# An antibody interface on archaeal ribosomal protein eL20

An arginine projects from a helix of eL20, a protein of the archaeal large ribosomal subunit, at the edge of a hydrophobic patch. The site continues across neighboring strands to a loop and a second helix, and the binder is an antibody Fv. The structures and binding outcomes described here all come from prediction, not measurement.

Target sequence: MKAFLVTGSFADPRKEQPFSIEMAAEDEASVREKTLSTIGSRHKMKRWQIKIDKVEEIPADKVESHLVKYQIGA

Starting design: VH: QVQLQQSGAELVRPGASVTLSCKASGYMFFFIEFHWVKQTPVHGLEWIGTIAEFYDVRAYNQKFKGKAILTAGKSSSTAYMELRSLTSEDSAVYYCTGKLRFEYYWGQGTLVTVSA VL: DVVMTQTPLSLPVSLGDQASISCRSSQSVLESNSNTYVHWYLQKPGQSPNLLIYKVTNLYSGVPDRFSGSGSGTDFTLKISRVEAEDLGVYFCSQSYNIDITFGGGTKLEIK

Predicted starting complex, target first:
């Protein structure tokens, strides 16, 4: 498990809502899919409403979320 | 800007159950970590449990297992806590708190009074 | 279970005084990632707690710089350099080692 910072926005016809979240995953492809599938399964957001701008692996000592730290086992 | 709005005060009988709600505003509700906290004069602040749907986390303080059940609305911005088999010891103010990366939010609290 | 022991229980002050509040954990709360998830809150009468300091030393947005946090290992301190009337209330520390959260018992900051 590695820590990633996922930066993006929710596309809204009237305005974009930016987000920046930490996430545990095995690799970049997994973190992209988990982000999209988690949001998509909630019925409020369609995949076209979600834009992922950046995915960065982050070192364990730079993880802000104690939940993400717990999930990566660092 | 996220705000947490909690449901109104509850007056309930011993042995009943009650469900408290905590509604988050805005598009970011999917990412909010919800934590529930009990406050009494005797015990101060006690963490009850955490529900964070995006992280697939549902964790309970061992003291509150069997007392509290945490759920979240799949298509809504609302976290729920059911308190079961109420006794006078469950009379308290209950807070939901939320965390979204560097941002920390507290609801206004819900007073639960259990009286015979 | 990690127990957070907070002292003093009551701290009477005059406005303009420096105040210092201590919180001690029953075990080290240093995570394997070198972070320490110890936070400080103020609860004013009739209000919810509000965050002041996160991760031992970091001042939360909108909190005056007369508040500061320090500590390591098991010993943590909140300091107020010059107490103002708006600072009166009950202060709590918390920790979230691993996933569990525990709070200190509180310190009431009040006028002499």
């Amino acid at each position: 498990m590695k820590a990633f910072l996922v930066t993006g926005s929710f596309a809204d016809p009237r305005k974009e809502q930016p987000f920046s979240i930490e996430m545990a995953a095995e690799d970049e492809a997994s973190v992209r899919e988990k982000t999209l599938s988690t949001i998509g399964s909630r019925h409020k957001m369609k995949r076209w409403q979600i834009k992922i701008d950046k995915v960065e692996e982050i070192p364990a000592d730079k993880v802000e979320s104690h939940l993400v730290k717990y999930q990566i086992g660092a | 800007q996220v705000q947490l709005q909690q449901s109104g005060a509850e007056l309930v009988r011993p042995g009943a159950s009650v469900t408290l709600s905590c509604k988050a505003s805005g598009y970011m509700f999917f990412f909010i970590e919800f934590h529930w906290v009990k406050q009494t004069p005797v015990h101060g602040l006690e963490w009850i449990g955490t529900i964070a749907e995006f992280y697939d986390v549902r964790a309970y303080n061992q003291k509150f297992k069997g007392k509290a059940i945490l759920t979240a609305g799949k298509s809504s911005s609302t976290a729920y806590m059911e308190l079961r088999s109420l006794t006078s010891e469950d009379s308290a103010v209950y807070y939901c708190t939320g965390k979204l990366r560097f941002e920390y939010y507290w609801g206004q609290g819900t007073l639960v009074t259990v009286s015979a | 279970d990690v127990v957070m022991t907070q002292t003093p229980l009551s701290l009477p002050v005059s406005l303009g005084d420096q105040a210092s509040i201590s919180c001690r954990s029953s075990q080290s709360v240093l995570e394997s990632n070198s972070n320490t998830y110890v936070h400080w809150y103020l609860q004013k009468p009739g209000q919810s707690p509000n965050l002041l300091i996160y991760k031992v030393t970091n001042l939360y947005s909108g909190v005056p710089d007369r508040f500061s946090g320090s500590g390591s290992g098991t010993d943590f301190t909140l300091k107020i350099s010059r107490v103002e009337a708006e600072d009166l209330g009950v202060y709590f520390c918390s920790q979230s080692y691993n996933i569990d959260i525990t709070f200190g018992g509180g310190t009431k900051l009040e006028i002499k």

Numbering runs sequentially along each chain and follows no antibody scheme. Binder residues carry VH or VL, and all others belong to the target. Each trial makes an edit to the parent, the best design so far.

## The heavy chain against the strands

The first trial, VH Y27L, is computed to be neutral. In CDR-H1, the tyrosine donates a hydrogen bond to D12 and rests against Q17. Leucine gives up that bond but keeps Q17 and reaches F10 and H43, so nonpolar contact seems an adequate substitute. The starting design remains the parent.

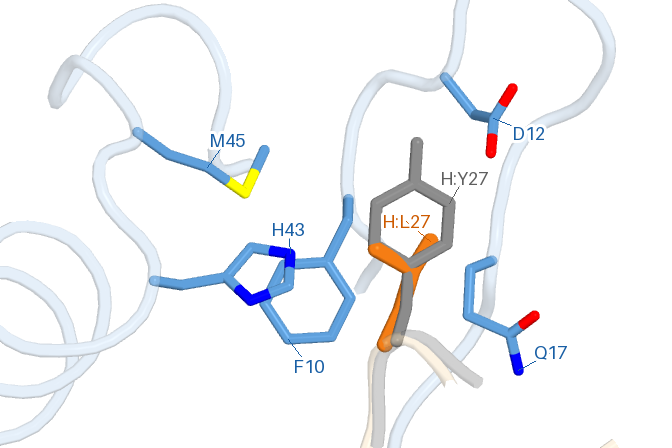
VH Y27L near target F10, D12, Q17 and H43, with the old side chain gray, the new one orange and target residues blue. Only one of the repeated predictions is pictured each time, with dashes for its possible hydrogen bonds; a bond that most other predictions lack is treated as absent in the text.

VH R101Y, in CDR-H3, is computed to be unfavorable and is dropped. Arginine lies against L5 and hydrogen-bonds to S20, whereas tyrosine contacts L5 and E22 without that bond. The hydrogen bonds from VH Y55 to Q71 and from VL S32 to K69 also disappear. A flexible, positive side chain probably suits the surroundings of acidic E22 better than a rigid ring.

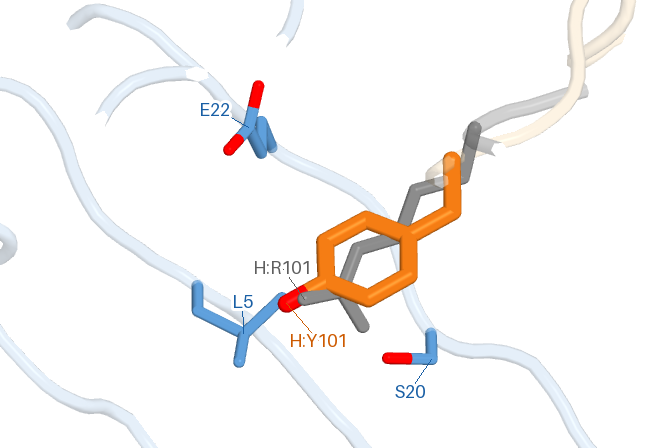
VH R101Y with target L5, S20 and E22.

For VH Y27F, the computed effect is again neutral, and the parent stands. Removing the hydroxyl ends the bond to D12, while the ring meets F10 and Q17. Together with the leucine variant, this suggests that the bond is dispensable.

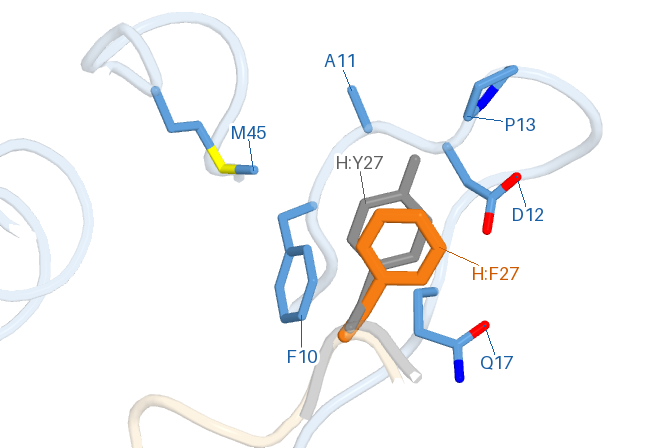
VH Y27F among target F10, D12 and Q17.

## CDR-L1 and CDR-H1 on either side of the site

VL E31Q is computed to make no appreciable difference and is not kept. The CDR-L1 glutamate forms a salt bridge with K69, and glutamine replaces it with a hydrogen bond while staying against the lysine. A neutral polar partner apparently serves K69 about as well as a charged one.

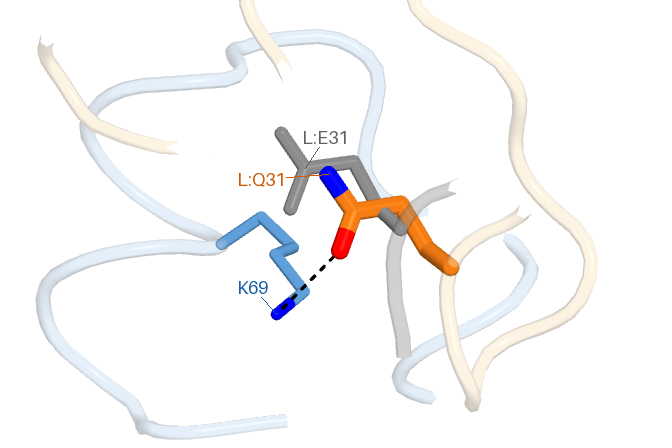
VL E31Q beside target K69.

The computed outcome of VH F29L is also neutral, leaving the parent as it is. Neither side chain holds a lasting contact with the target. Nearby, VH M28 moves from F19 toward Q17 and H43, and VH R101 loses its bond to S20. That loss alone is therefore unlikely to explain the earlier cost of VH R101Y.

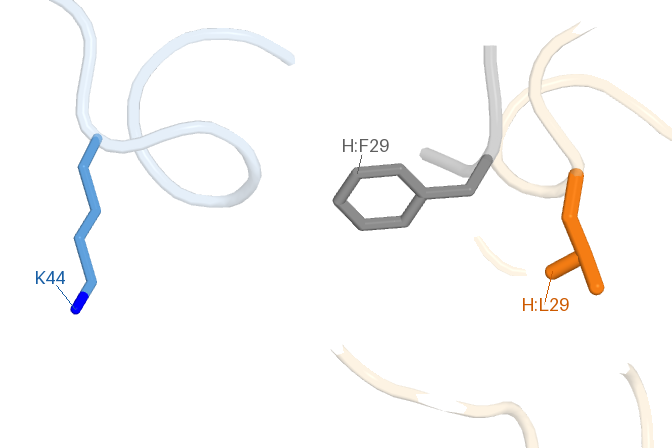
VH F29L with target K44.

VL N33Y is computed to be favorable and becomes the new parent. The asparagine hydrogen-bonds to the backbone of A60 and touches A60 and K69, while tyrosine spreads across A60, D61 and A74. VL N35 takes over the bond to A60 and VL K55 gains one to the V63 backbone, although VL S32 loses its bond to A74. The broad ring plausibly covers the small alanines better, and the rearranged neighbors may contribute.

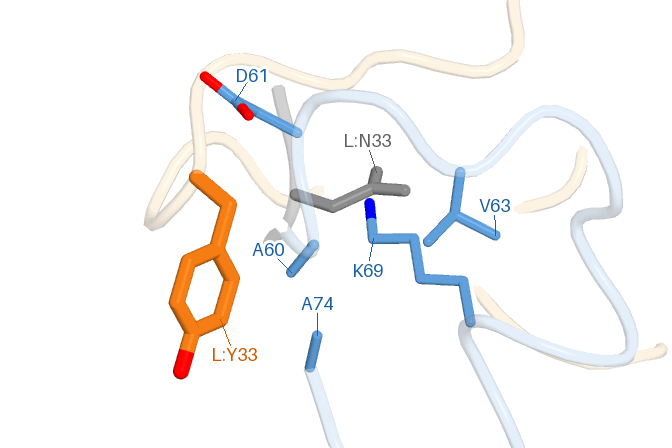
VL N33Y with target A60, D61, V63, K69 and A74.

VH F30E is computed to be strongly unfavorable and is discarded. Phenylalanine lies against I39, R42 and H43. Glutamate retains only R42 and forms no salt bridge with it, and the adjacent VH F31 loses F19. Despite the nearby arginine, the likely problem is a charge placed at a hydrophobic patch, where shedding water is costly.

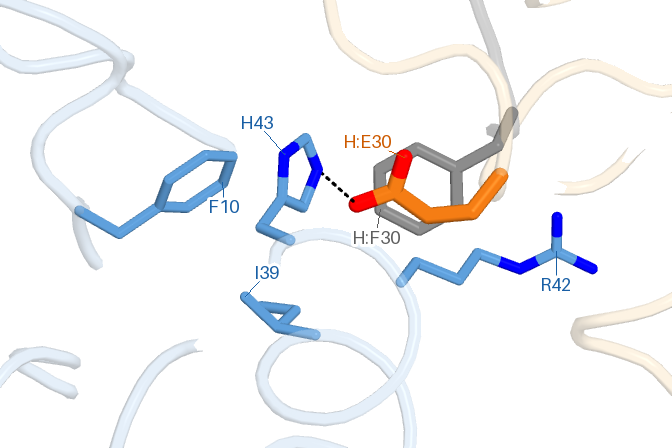
VH F30E facing target F10, I39, R42 and H43.

## CDR-L3 at the second helix and CDR-H1 at the patch

With VL I101T, the computed result is essentially unchanged, so isoleucine stays. Both residues only graze H66 from CDR-L3. Threonine is smaller and more polar but shares isoleucine's branching at the beta carbon, which may be enough here.

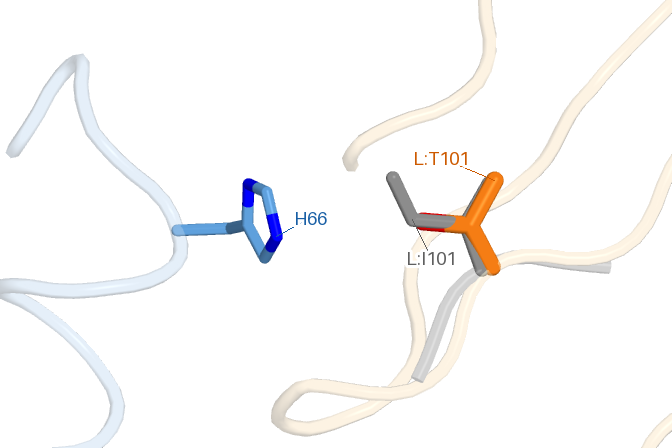
VL I101T near target H66.

VH I32L is computed to be unfavorable and is not adopted. Neither isomer engages the target steadily, yet the surrounding contacts shift: VH Y27 leaves Q17, VH M28 leaves F19 and VH E33 loses its hydrogen bond to S65. The effect is presumably indirect, with the different branching altering how CDR-H1 is supported.

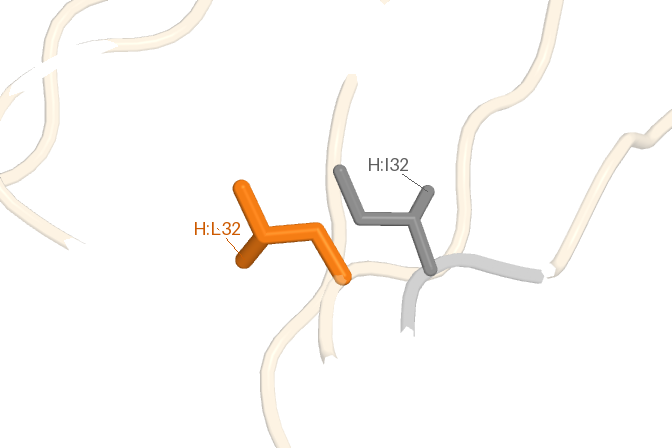
VH I32L, with no target residue close enough to be drawn.

The substitution VL I99P is likewise computed to be unfavorable, and the parent is retained. Isoleucine sits against L67 and Y70 on the second helix, but proline reaches neither and merely brushes H66. The lost hydrophobic contact is a likely cause, and proline's constrained backbone may also distort CDR-L3.

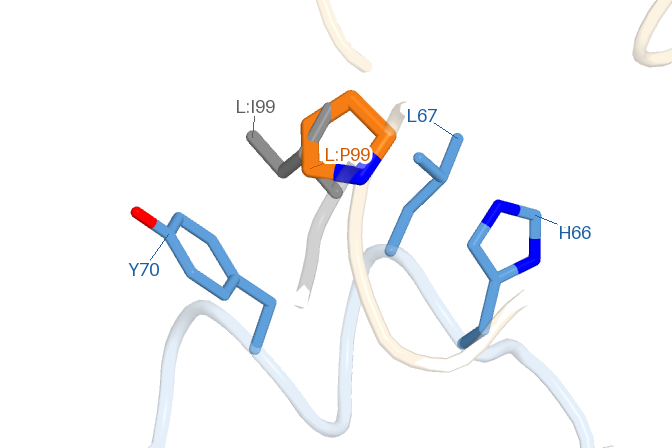
VL I99P with target H66, L67 and Y70.

VH M28S has a neutral computed outcome and is not carried forward. Methionine contacts F19, whereas the short serine only skims H43. VH Y27 exchanges its Q17 contact for a hydrogen bond to the P18 backbone, and VH F30 picks up T38. Either methionine adds little or these adjustments compensate.

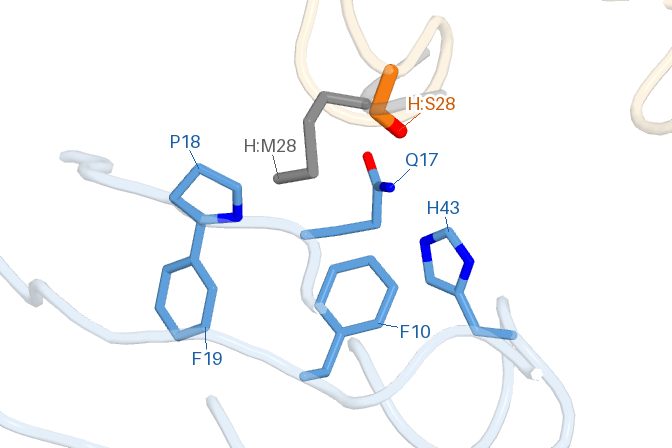
VH M28S near target Q17, P18, F19 and H43.

VH F30Y, too, is computed to be neutral, so phenylalanine remains. Tyrosine gives up close contact with I39, R42 and H43, touching F10 and I39 only lightly. The contacts do not explain this tolerance, but it suggests that glutamate's penalty arises from its charge or the missing ring more than from any particular lost contact.

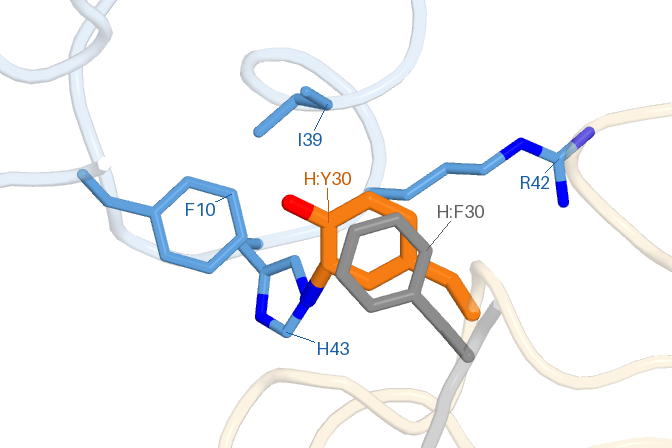
VH F30Y with target F10, I39, R42 and H43.

## The light chain and CDR-H3 around V63 to Y70

No real change is computed for VL L30V, which is set aside. Neither residue makes a persistent target contact, and the smaller hydrophobic side chain seems to support CDR-L1 adequately, even though VL Y33 slips away from A60.

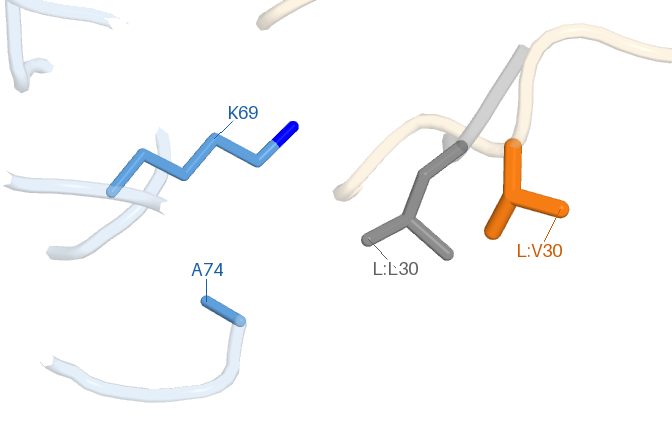
VL L30V with target K69 and A74.

VL Y37V is computed to be unfavorable, so tyrosine is kept. Its hydroxyl bonds to the V63 backbone, and its ring lies along S65, H66 and K69. Valine has no hydroxyl and only just reaches H66 and K69, and VL N35 loses its own bond to V63. This position appears to need length, ideally with a polar tip.

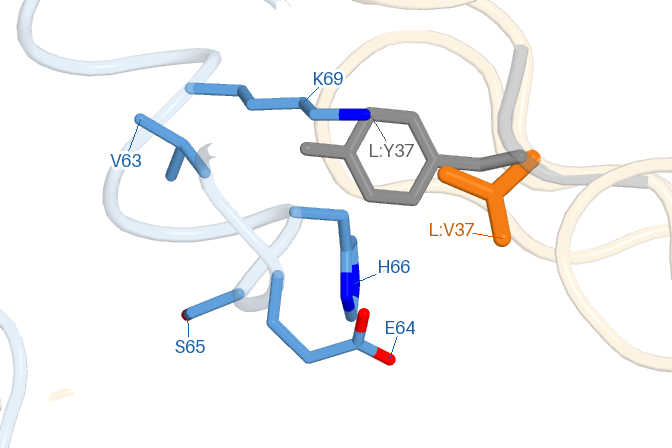
VL Y37V beside target V63, S65, H66 and K69.

The trial of VL I101N is computed to be unfavorable, and the edit is dropped. The faint contact with H66 vanishes and, as with VH I32L, VH E33 loses its bond to S65. Since threonine is tolerated, polarity alone is an insufficient explanation. A beta-branched residue may help hold the loop in shape.

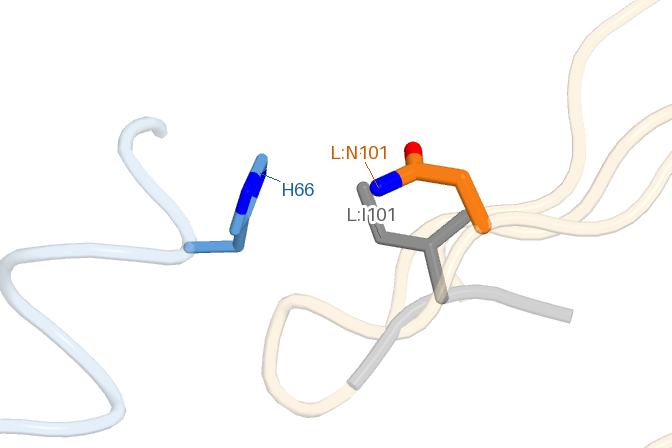
VL I101N near target H66.

VL I99L leaves the computed outcome about level and does not replace the parent. Leucine loses L67 but stays against Y70. Set beside proline, this implies that an aliphatic side chain reaching Y70, on an unconstrained backbone, is sufficient.

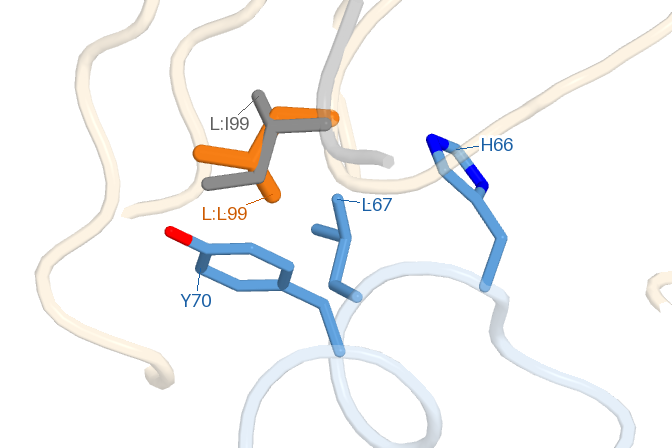
VL I99L with target H66, L67 and Y70.

VH Y104N, in CDR-H3, is computed to be unfavorable and is not retained. Neither residue has a stable target contact in this comparison, and no other contact changes, so the interface offers no direct explanation. The ring may brace the loop near E64.

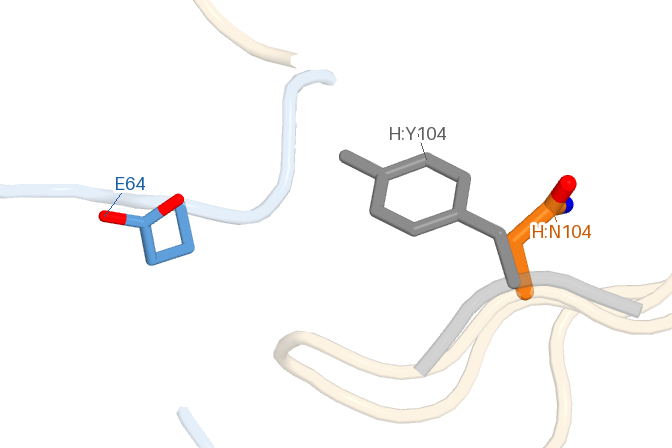
VH Y104N with target E64.

VL N98G is computed to be favorable and becomes the parent. Asparagine rests against Y70, whereas glycine only grazes H66 and Y70. VH F30 gains T38, while VL N35 loses its contacts with A60, D61 and V63. These changes do not account for the improvement. Glycine may relieve crowding or allow CDR-L3 a less strained backbone.

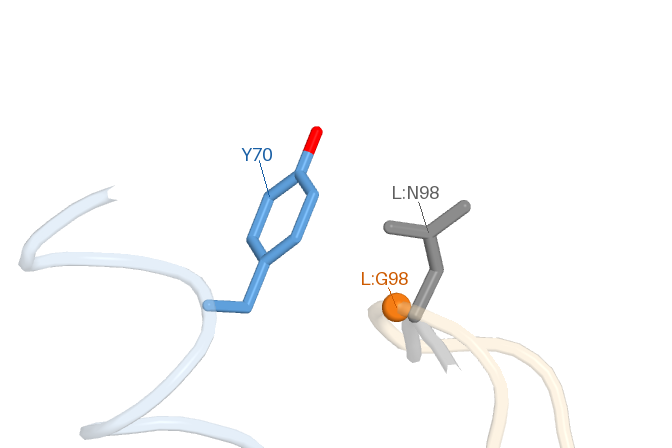
VL N98G next to target Y70.

## The resulting interface

The best design carries VL N33Y/N98G and is computed to be far more favorable than the start, with moderate confidence in its predicted interface.

Final design: VH: QVQLQQSGAELVRPGASVTLSCKASGYMFFFIEFHWVKQTPVHGLEWIGTIAEFYDVRAYNQKFKGKAILTAGKSSSTAYMELRSLTSEDSAVYYCTGKLRFEYYWGQGTLVTVSA VL: DVVMTQTPLSLPVSLGDQASISCRSSQSVLESYSNTYVHWYLQKPGQSPNLLIYKVTNLYSGVPDRFSGSGSGTDFTLKISRVEAEDLGVYFCSQSYGIDITFGGGTKLEIK

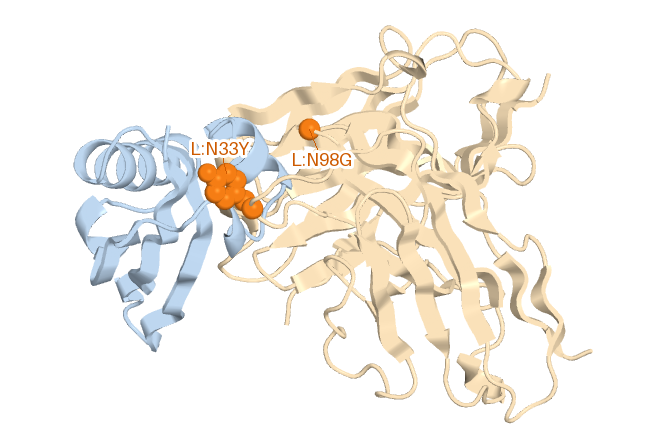
The whole final complex, with the target pale blue, the binder pale orange and side chains that differ from the start as orange spheres.

The predictions favor aromatic cover for the hydrophobic patch. VH F30, VH F31 and VH F54 together span F10, F19, I21, M23, T38 and I39, with VH Y55 alongside at I21 and V68. Charged partners surround them: VH E53 pairs with R42, and VH R101 lies along S20 to E22. Farther on, VH E33 bonds to S65, while E64 receives salt bridges from VH K99 and VL K55 and, in this final model, a hydrogen bond from VH Y104. Of these residues, only VH F30, VH R101 and VH Y104 are tested by edits.

Around the second helix, the predictions favor tyrosine at VL 33 near A74, tyrosine at VL 37 reaching the V63 backbone, glycine at VL 98, and isoleucine or leucine at VL 99 against Y70. VH 27, VH 28 and VL 31 allow more freedom.

Above all, they disfavor glutamate at VH 30, and they also weigh against tyrosine at VH 101, valine at VL 37 and proline at VL 99. Residues with little direct contact deserve care as well: isoleucine is best kept at VH 32, tyrosine at VH 104 and a beta-branched side chain at VL 101.